Changing a nanobody against a TlpA family disulfide reductase

The starting design is a nanobody that sits with all three CDR loops against a TlpA family protein disulfide reductase from Micrococcales. Nothing here was tested at the bench: every structure and every effect on binding is a model's prediction.

Target: MTTDHPGKVVVVNVWASWCGPCRKEAPDLAAASRDTAKTARFVGLNIRDDREAAQAFTRAFKTPYPSIFDPEGKQLVKFSGQLSTTAIPTTLVIDRAGRSAARITGPVDRDTLAALITDTANGK

Starting design: EVQLQASGGGLVQAGGSLRLSCAASGSDIDILTMAWYRQSPGKERELVAKSFLIFKKYADSVKGRFTISNDAAKNTVDLQMNSLKPEDTAVYYCNAEKLPLIGEPPSDDEVWGQGTQVTVSS

A model of the two together, with the target as the first chain:
Amino acid sequence: MTTDHPGKVVVVNVWASWCGPCRKEAPDLAAASRDTAKTARFVGLNIRDDREAAQAFTRAFKTPYPSIFDPEGKQLVKFSGQLSTTAIPTTLVIDRAGRSAARITGPVDRDTLAALITDTANGK
Amino acid sequence: EVQLQASGGGLVQAGGSLRLSCAASGSDIDILTMAWYRQSPGKERELVAKSFLIFKKYADSVKGRFTISNDAAKNTVDLQMNSLKPEDTAVYYCNAEKLPLIGEPPSDDEVWGQGTQVTVSS
């Protein structure tokens, strides 16, 4: 099968508003998202949280990408329940072909994540 | 409003391959649960494969033969069907469910594409 896909890397950040390390990394995630906007797309996945608290978090940190609200992990239960056991924060990097390229447990920093995204976009 | 366009059905010999494609508009697939279902005459519609980001689920009857894949740049979800069998003959439907987003009211948005016939001859 021959494909010509100038697709983007997808970055998924699993977080909760009550999570201290999630709050610590939030500015770095926002910055990395802007740094890599041409090559990557960010999506948050908010779990084990209250909707209003999660909304306040994204406003406070000016999160520039959408977050899915899945407090009971119902979406991931359909996929073998992996999110219900995922440590937070967790950042997943998905390559242009939709394959998992990296999983980072714990807070990330801007430059390390941007470099990983760039490497993933280039096929590494 | 989410809209789905499915394509790629056809007639194929047993053991052959087909690729179905579902193009979504009105929303990014990164915030959708995308799925392929199929329905044979006289039977209930059944899940074939489901995708959310990197997370994928397959019906037992198609594991190892079918692969669901996302292309966020094209906003499509594809179903590569290999080693096709006559029992795979069905109308295949693309489905999307929009996930609730922070800052948006809860929604019950589920969308179906038009069916595409897959026929596998022996």
């Amino acid at each position: 099968m021959t494909t010509d896909h100038p697709g983007k890397v997808v970055v998924v950040n699993v977080w909760a508003s009550w999570c201290g390390p999630c709050r610590k990394e939030a500015p770095d995630l926002a910055a990395a998202s802007r740094d890599t906007a041409k090559t990557a797309r960010f999506v948050g996945l908010n779990i084990r949280d209250d909707r209003e608290a999660a909304q306040a978090f994204t406003r406070a940190f000016k999160t520039p990408y959408p977050s899915i609200f899945d407090p009971e992990g119902k979406q991931l239960v359909k996929f073998s329940g992996q999110l219900s056991t995922t440590a937070i924060p967790t950042t997943l990097v998905i390559d242009r072909a939709g394959r998992s390229a990296a999983r980072i447990t714990g807070p990330v920093d801007r430059d390390t994540l941007a470099a990983l995204i760039t490497d993933t976009a280039n096929g590494k | 409003e989410v809209q789905l366009q499915a394509s790629g059905g056809g007639l194929v010999q047993a053991g052959g391959s087909l690729r179905l494609s579902c193009a979504a508009s009105g929303s990014d697939i990164d915030i959708l649960t995308m799925a392929w279902y199929r329905q044979s005459p006289g039977k209930e519609r059944e899940l074939v494969a489901k995708s959310f980001l990197i997370f994928k689920k397959y019906a037992d009857s198609v594991k190892g033969r079918f692969t669901i894949s996302n292309d966020a740049a094209k906003n499509t979800v594809d179903l590569q069907m290999n080693s096709l069998k006559p029992e795979d003959t069905a109308v295949y439907y693309c489905n999307a469910e929009k996930l609730p987003l922070i800052g948006e009211p809860p929604s019950d948005d589920e969308v179906w594409g038009q069916g595409t016939q897959v026929t596998v001859s022996s």

Numbering is sequential along each chain, not an antibody scheme. In CDR1, Asp28 and Asp30 form salt bridges with the target's Arg41. CDR2 lays hydrophobic side chains across the target's strands and the helix carrying Phe79. CDR3 hydrogen-bonds to the backbone of the target's Ser67 and Phe69, with its Ile102 nestled beside them. Each round changes the reference, the best design so far.

Round one puts tyrosine in place of Phe52. Taken alone, this variant is predicted to bind less tightly than the reference. The phenylalanine lies against the target's Ile68 and Phe79, whereas tyrosine meets its Lys78 and hydrogen-bonds to its Gln75, and the pose shifts. The new bond apparently does not repay the lost hydrophobic fit.

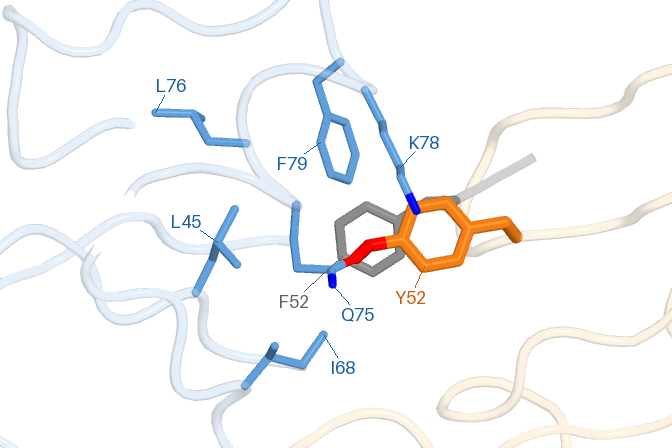
Tyrosine (orange) in place of Phe52 (gray), near the target's Ile68, Gln75, Lys78 and Phe79 (blue). Here and below, any dashes link polar atoms that lie close in one sampled model; some don't hold up in repeat predictions, and the text doesn't count them.

Round two tries arginine in place of Leu53. This is predicted to be very detrimental to binding. The leucine touches the target's Val12, and with arginine the model cannot place the binder reliably. A long, charged side chain probably has no home on this nonpolar patch.

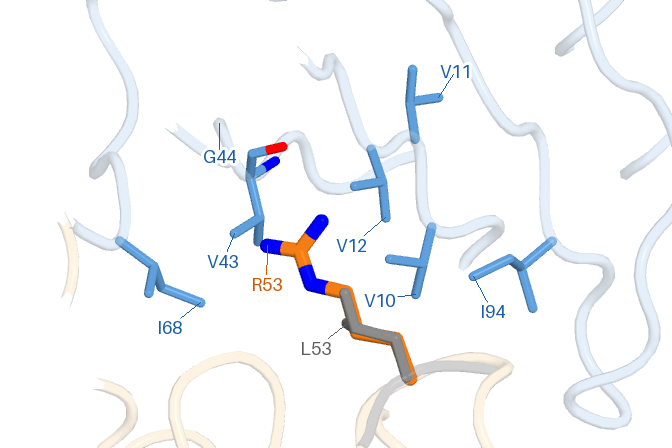
Arginine in place of Leu53, overlaid on the earlier pose by the target's Val12 and Val43.

Round three brings aspartate in place of both Ile31 and Phe52, tyrosine in place of Phe55, and leucine in place of Ile102. With these in the sequence, predicted affinity is about unchanged. The pose shifts, position 31 lets go of the target, and Asp52 pairs with the target's Lys78, while Leu102 keeps the backbone bond and most of the packing. Gains and losses may cancel, and the reference stays.

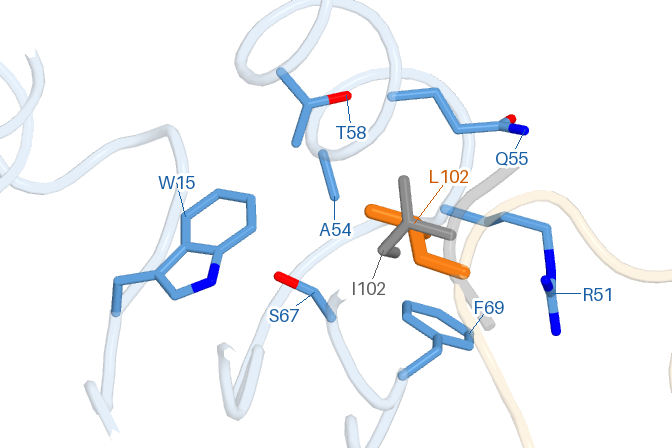
Leucine in place of Ile102, among the target's Trp15, Ala54, Ser67 and Phe69.

Round four puts glycine in place of Ser51, methionine in place of Phe52, tryptophan in place of Phe55, and arginine in place of Lys57. The binder is expected to gain affinity, and this becomes the reference. Met52 and Trp55 both lie against the target's Phe79, which the binder's Leu53 and Ile54 now reach too, while Gly51 and Arg57 make no lasting contact. The binder's Lys50 also no longer sits near the like charge of the target's Lys78. Either effect could help, and no single change can take the credit.

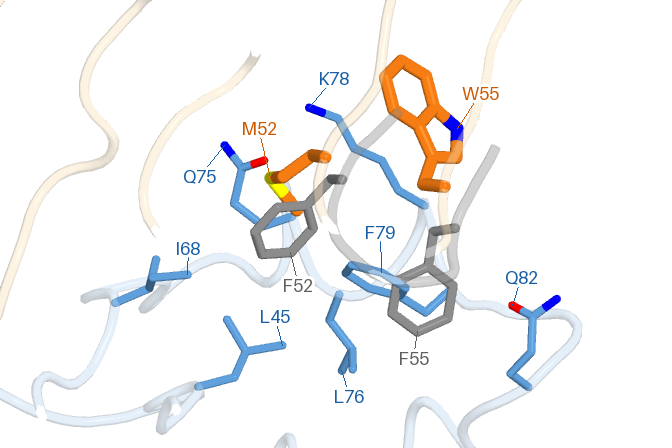
Methionine in place of Phe52 and tryptophan in place of Phe55, by the target's Gln75, Lys78 and Phe79.

Round five combines threonine in place of Ile54, glutamine in place of Leu101, phenylalanine in place of Ile102, and lysine in place of Pro106. This variant is predicted to bind far less tightly than the reference. No dependable pose emerges. Two hydrophobic contact residues turn polar and a ring enters the close-packed site at 102, so there are several plausible causes.

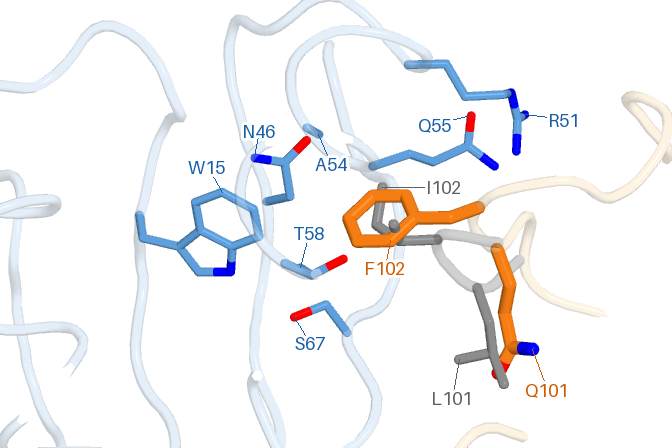
Phenylalanine in place of Ile102 and glutamine in place of Leu101, near the target's Arg51, Ala54 and Gln55.

Round six tests tryptophan in place of Leu101. It is expected to harm binding severely. The ring keeps leucine's contact with the target's Ile68 and adds its Val43, Pro66 and Ser67, but the binder's Asp30 and Ile31 lose some packing. It may crowd CDR1, though the contacts hardly explain so large a drop.

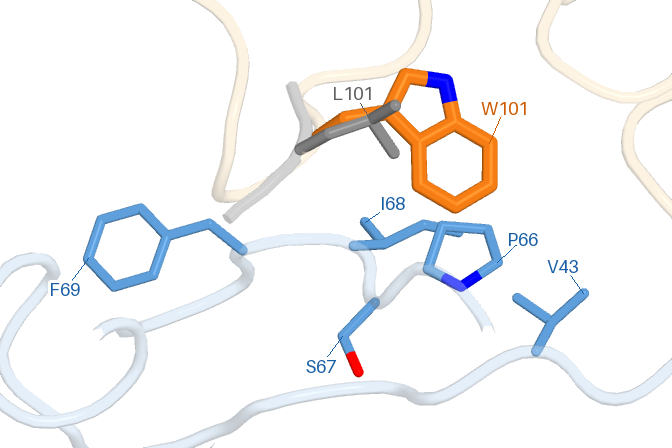
Tryptophan in place of Leu101, against the target's Val43, Pro66 and Ile68.

Round seven puts leucine in place of Asp30. Once it is in, predicted affinity is higher, and this becomes the reference. Leucine gives up a salt bridge to the target's Arg41 but still packs against that residue and Val10. A nonpolar side chain probably suits the valine and the arginine's aliphatic stem better, while the binder's Asp28 still pairs with the charge.

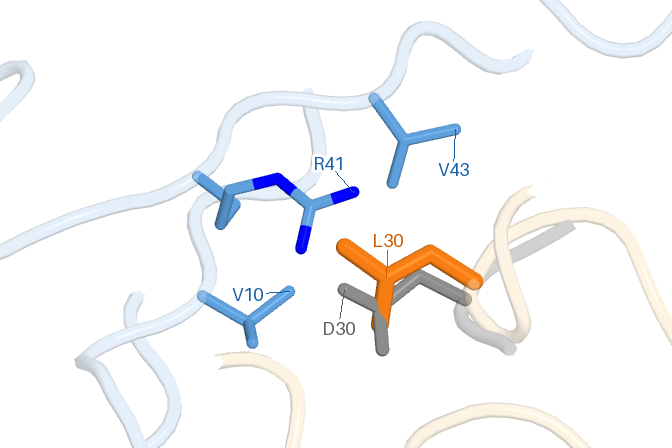
Leucine in place of Asp30, beside the target's Val10 and Arg41.

Round eight follows with alanine in place of Leu30. The binder is expected to lose affinity. Alanine no longer reaches the target's Val10 or Arg41 and only grazes its Val43 and Ile68. This suggests that leucine contributes by filling space, beyond simply removing a charge.

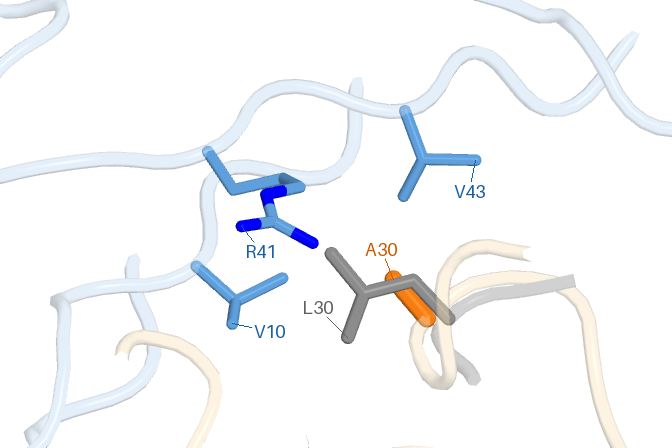
Alanine in place of Leu30, near the target's Val10, Arg41 and Val43.

Round nine tries asparagine in place of Trp55. On its own, this variant is predicted to bind more weakly than the reference. Tryptophan covers the target's Lys78 and Phe79, and asparagine reaches only the lysine. The small amide seems a poor substitute for a ring against Phe79.

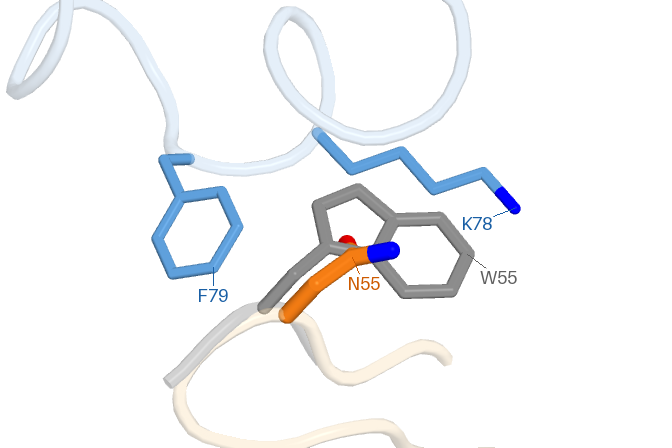
Asparagine in place of Trp55, by the target's Lys78 and Phe79.

Round ten puts aspartate in place of Pro100. It is predicted to be neutral for binding, and is not kept. The backbone hydrogen bond to the target's Phe69 survives, and a salt bridge to its Arg51 appears. The cost of taking the charges out of water may offset that pairing.

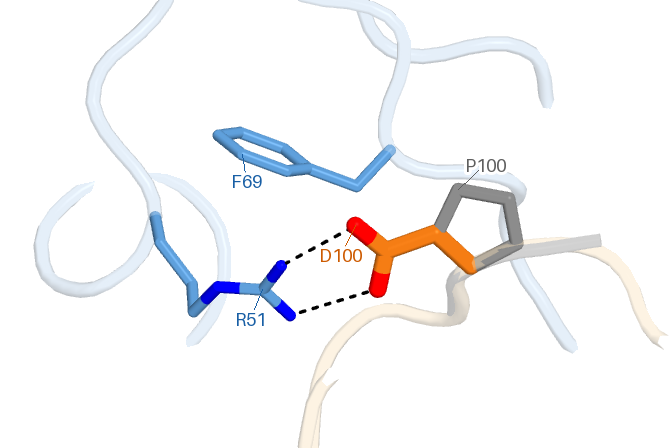
Aspartate in place of Pro100, near the target's Arg51 and Phe69.

Round eleven has isoleucine in place of Leu30, proline in place of both Leu53 and Ile54, and serine in place of Ile102. With these changes, computed affinity is far lower. The model finds no trustworthy pose. Consecutive prolines could distort CDR2, and serine would leave the site at 102 largely empty, but the effects cannot be separated.

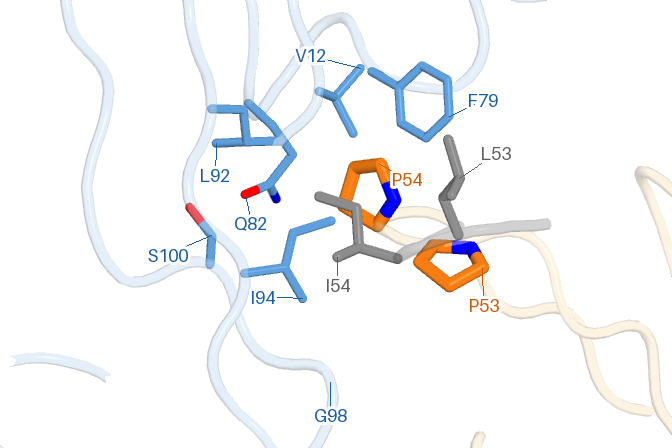
Prolines in place of Leu53 and Ile54, overlaid on the earlier pose near the target's Val12, Phe79 and Ile94.

Round twelve introduces isoleucine in place of Thr33, asparagine in place of both Met52 and Pro100, and valine in place of Leu53. The binder is expected to show a large loss in affinity. Asn52 trades packing along the target's helix for a hydrogen bond to the Phe79 backbone, and Val53 leaves the target's Val43 and Phe79 for Val10. Several hydrogen bonds appear, but they seem not to replace the hydrophobic cover.

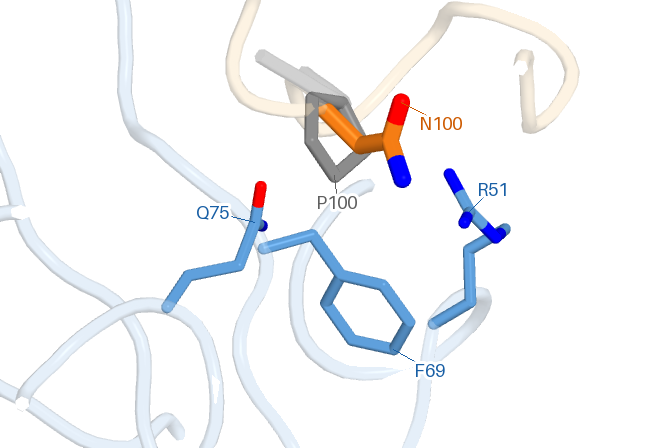
Asparagine in place of Pro100, near the target's Arg51, Phe69 and Gln75.

Round thirteen uses valine in place of Ile31, tyrosine in place of Ile54, phenylalanine in place of Leu99, and threonine in place of Leu101. Together they are predicted to leave binding much weaker than the reference's. Tyr54 touches more of the target than isoleucine does, but Phe99 and Thr101 both lose the target's Ile68. That may matter, although Val31 picks up Ile68 and the cause remains uncertain.

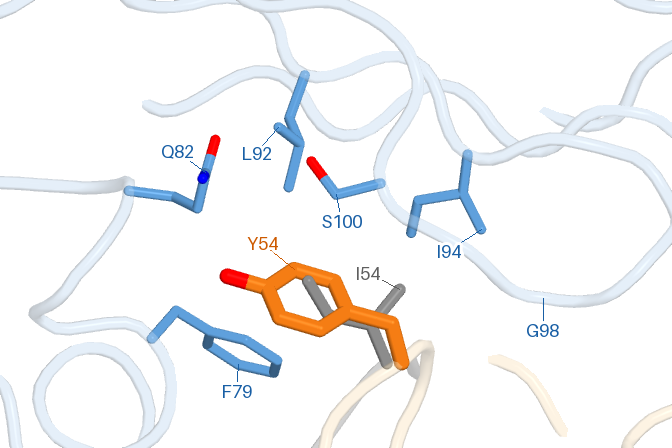
Tyrosine in place of Ile54, among the target's Phe79, Gln82, Leu92 and Ile94.

Round fourteen tests valine in place of Pro100. This is expected to make little difference to binding, and the reference stands. Like aspartate, valine preserves the backbone bond to the target's Phe69 and adds packing there. The position appears to work mainly through its main chain.

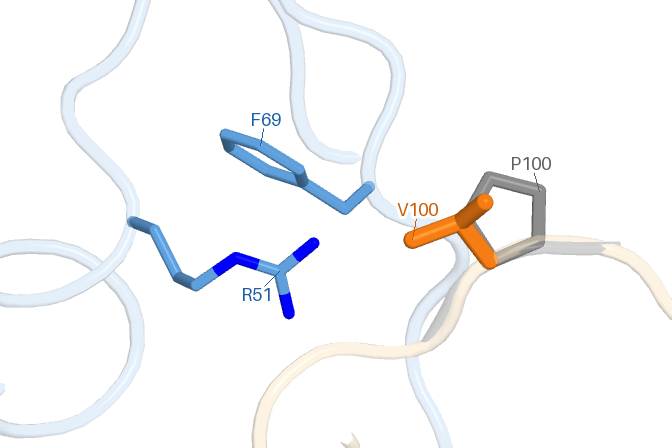
Valine in place of Pro100, beside the target's Arg51 and Phe69.

Round fifteen puts isoleucine in place of Leu53. Predicted affinity is essentially unchanged, so leucine stays. Isoleucine holds on to the target's Phe79 and exchanges its Val43 for Val12. An aliphatic side chain of the same size seems to serve equally well.

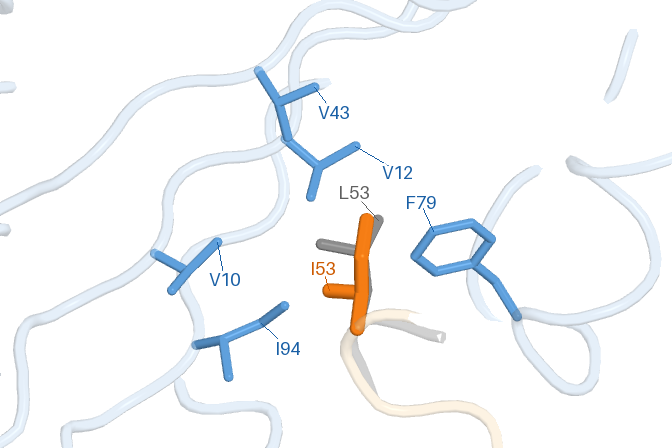
Isoleucine in place of Leu53, among the target's Val12, Val43 and Phe79.

Round sixteen brings serine in place of Asp28, leucine in place of Ile31, asparagine in place of Leu53, and alanine in place of Ile54. The binder is expected to lose affinity relative to the reference. The salt bridge to the target's Arg41 goes, and Ala54 gives up packing on its Phe79, Gln82 and Ile94, gaining a backbone bond to its Lys78. Leu31 makes extra contacts, apparently too little to compensate.

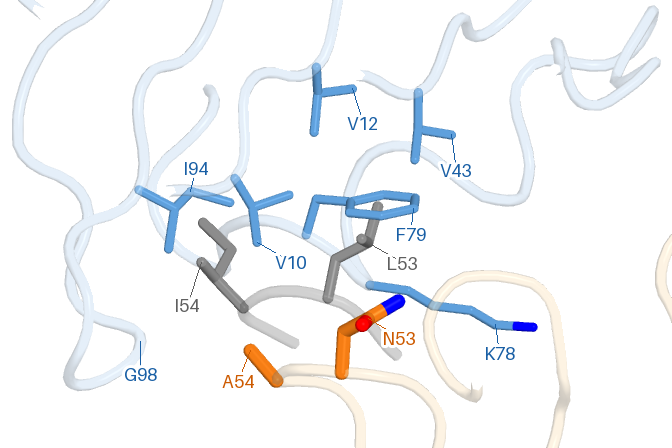
Alanine in place of Ile54 and asparagine in place of Leu53, near the target's Val43, Phe79 and Ile94.

Round seventeen has aspartate in place of both Leu30 and Ile31, tyrosine in place of Trp55, and lysine in place of Arg57. This variant is predicted to bind far less tightly than the reference. Both new aspartates pair with the target's Arg41, but the pose shifts, the binder's Asp28 loses its bridge, and Tyr55 misses the target's Phe79. Three acids may be competing for one arginine at the expense of packing.

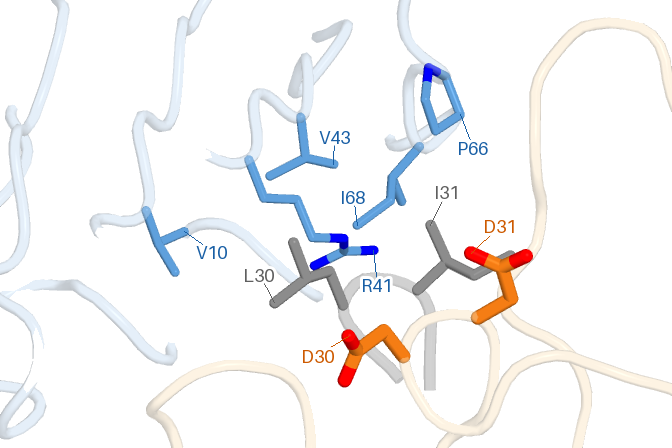
Aspartates in place of Leu30 and Ile31, near the target's Val10, Arg41 and Pro66.

The best design overall comes from round seven and carries Leu30, Gly51, Met52, Trp55 and Arg57. It is predicted to bind far better than the starting design, with a confidently modelled interface.

Final design: EVQLQASGGGLVQAGGSLRLSCAASGSDILILTMAWYRQSPGKERELVAKGMLIWKRYADSVKGRFTISNDAAKNTVDLQMNSLKPEDTAVYYCNAEKLPLIGEPPSDDEVWGQGTQVTVSS

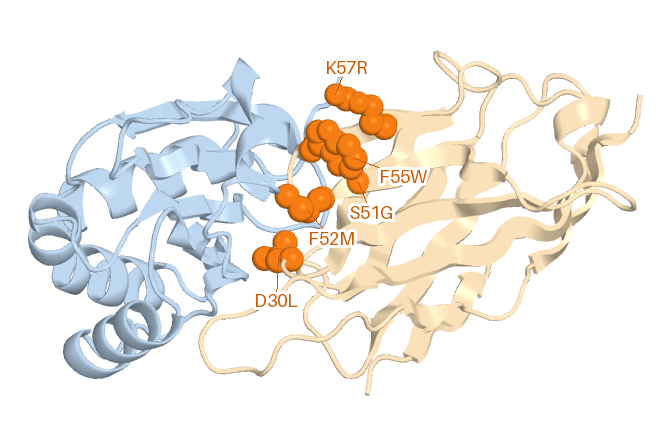
The final complex, with the target pale blue, the binder pale orange, and side chains that differ from the start as orange spheres.

The predictions favor a binder that covers this target's nonpolar surface with well-sized side chains. In CDR1, that means leucine at 30 against the target's Val10 and Arg41, with Asp28 supplying the salt bridge. In CDR2, they favor surrounding the target's Phe79 with methionine at 52, leucine or isoleucine at 53, isoleucine at 54 and tryptophan at 55, though 52 and 54 are less well isolated. In CDR3, the favored design keeps leucines at 99 and 101 on the target's Ile68, isoleucine at 102, and the backbone bonds to the target's Ser67 and Phe69, while position 100 accepts proline, valine or aspartate. The predictions argue against arginine at 53, tryptophan at 101, tyrosine at 52, and small residues at 30 or 55, and extra polar bonds generally do not make up for lost packing.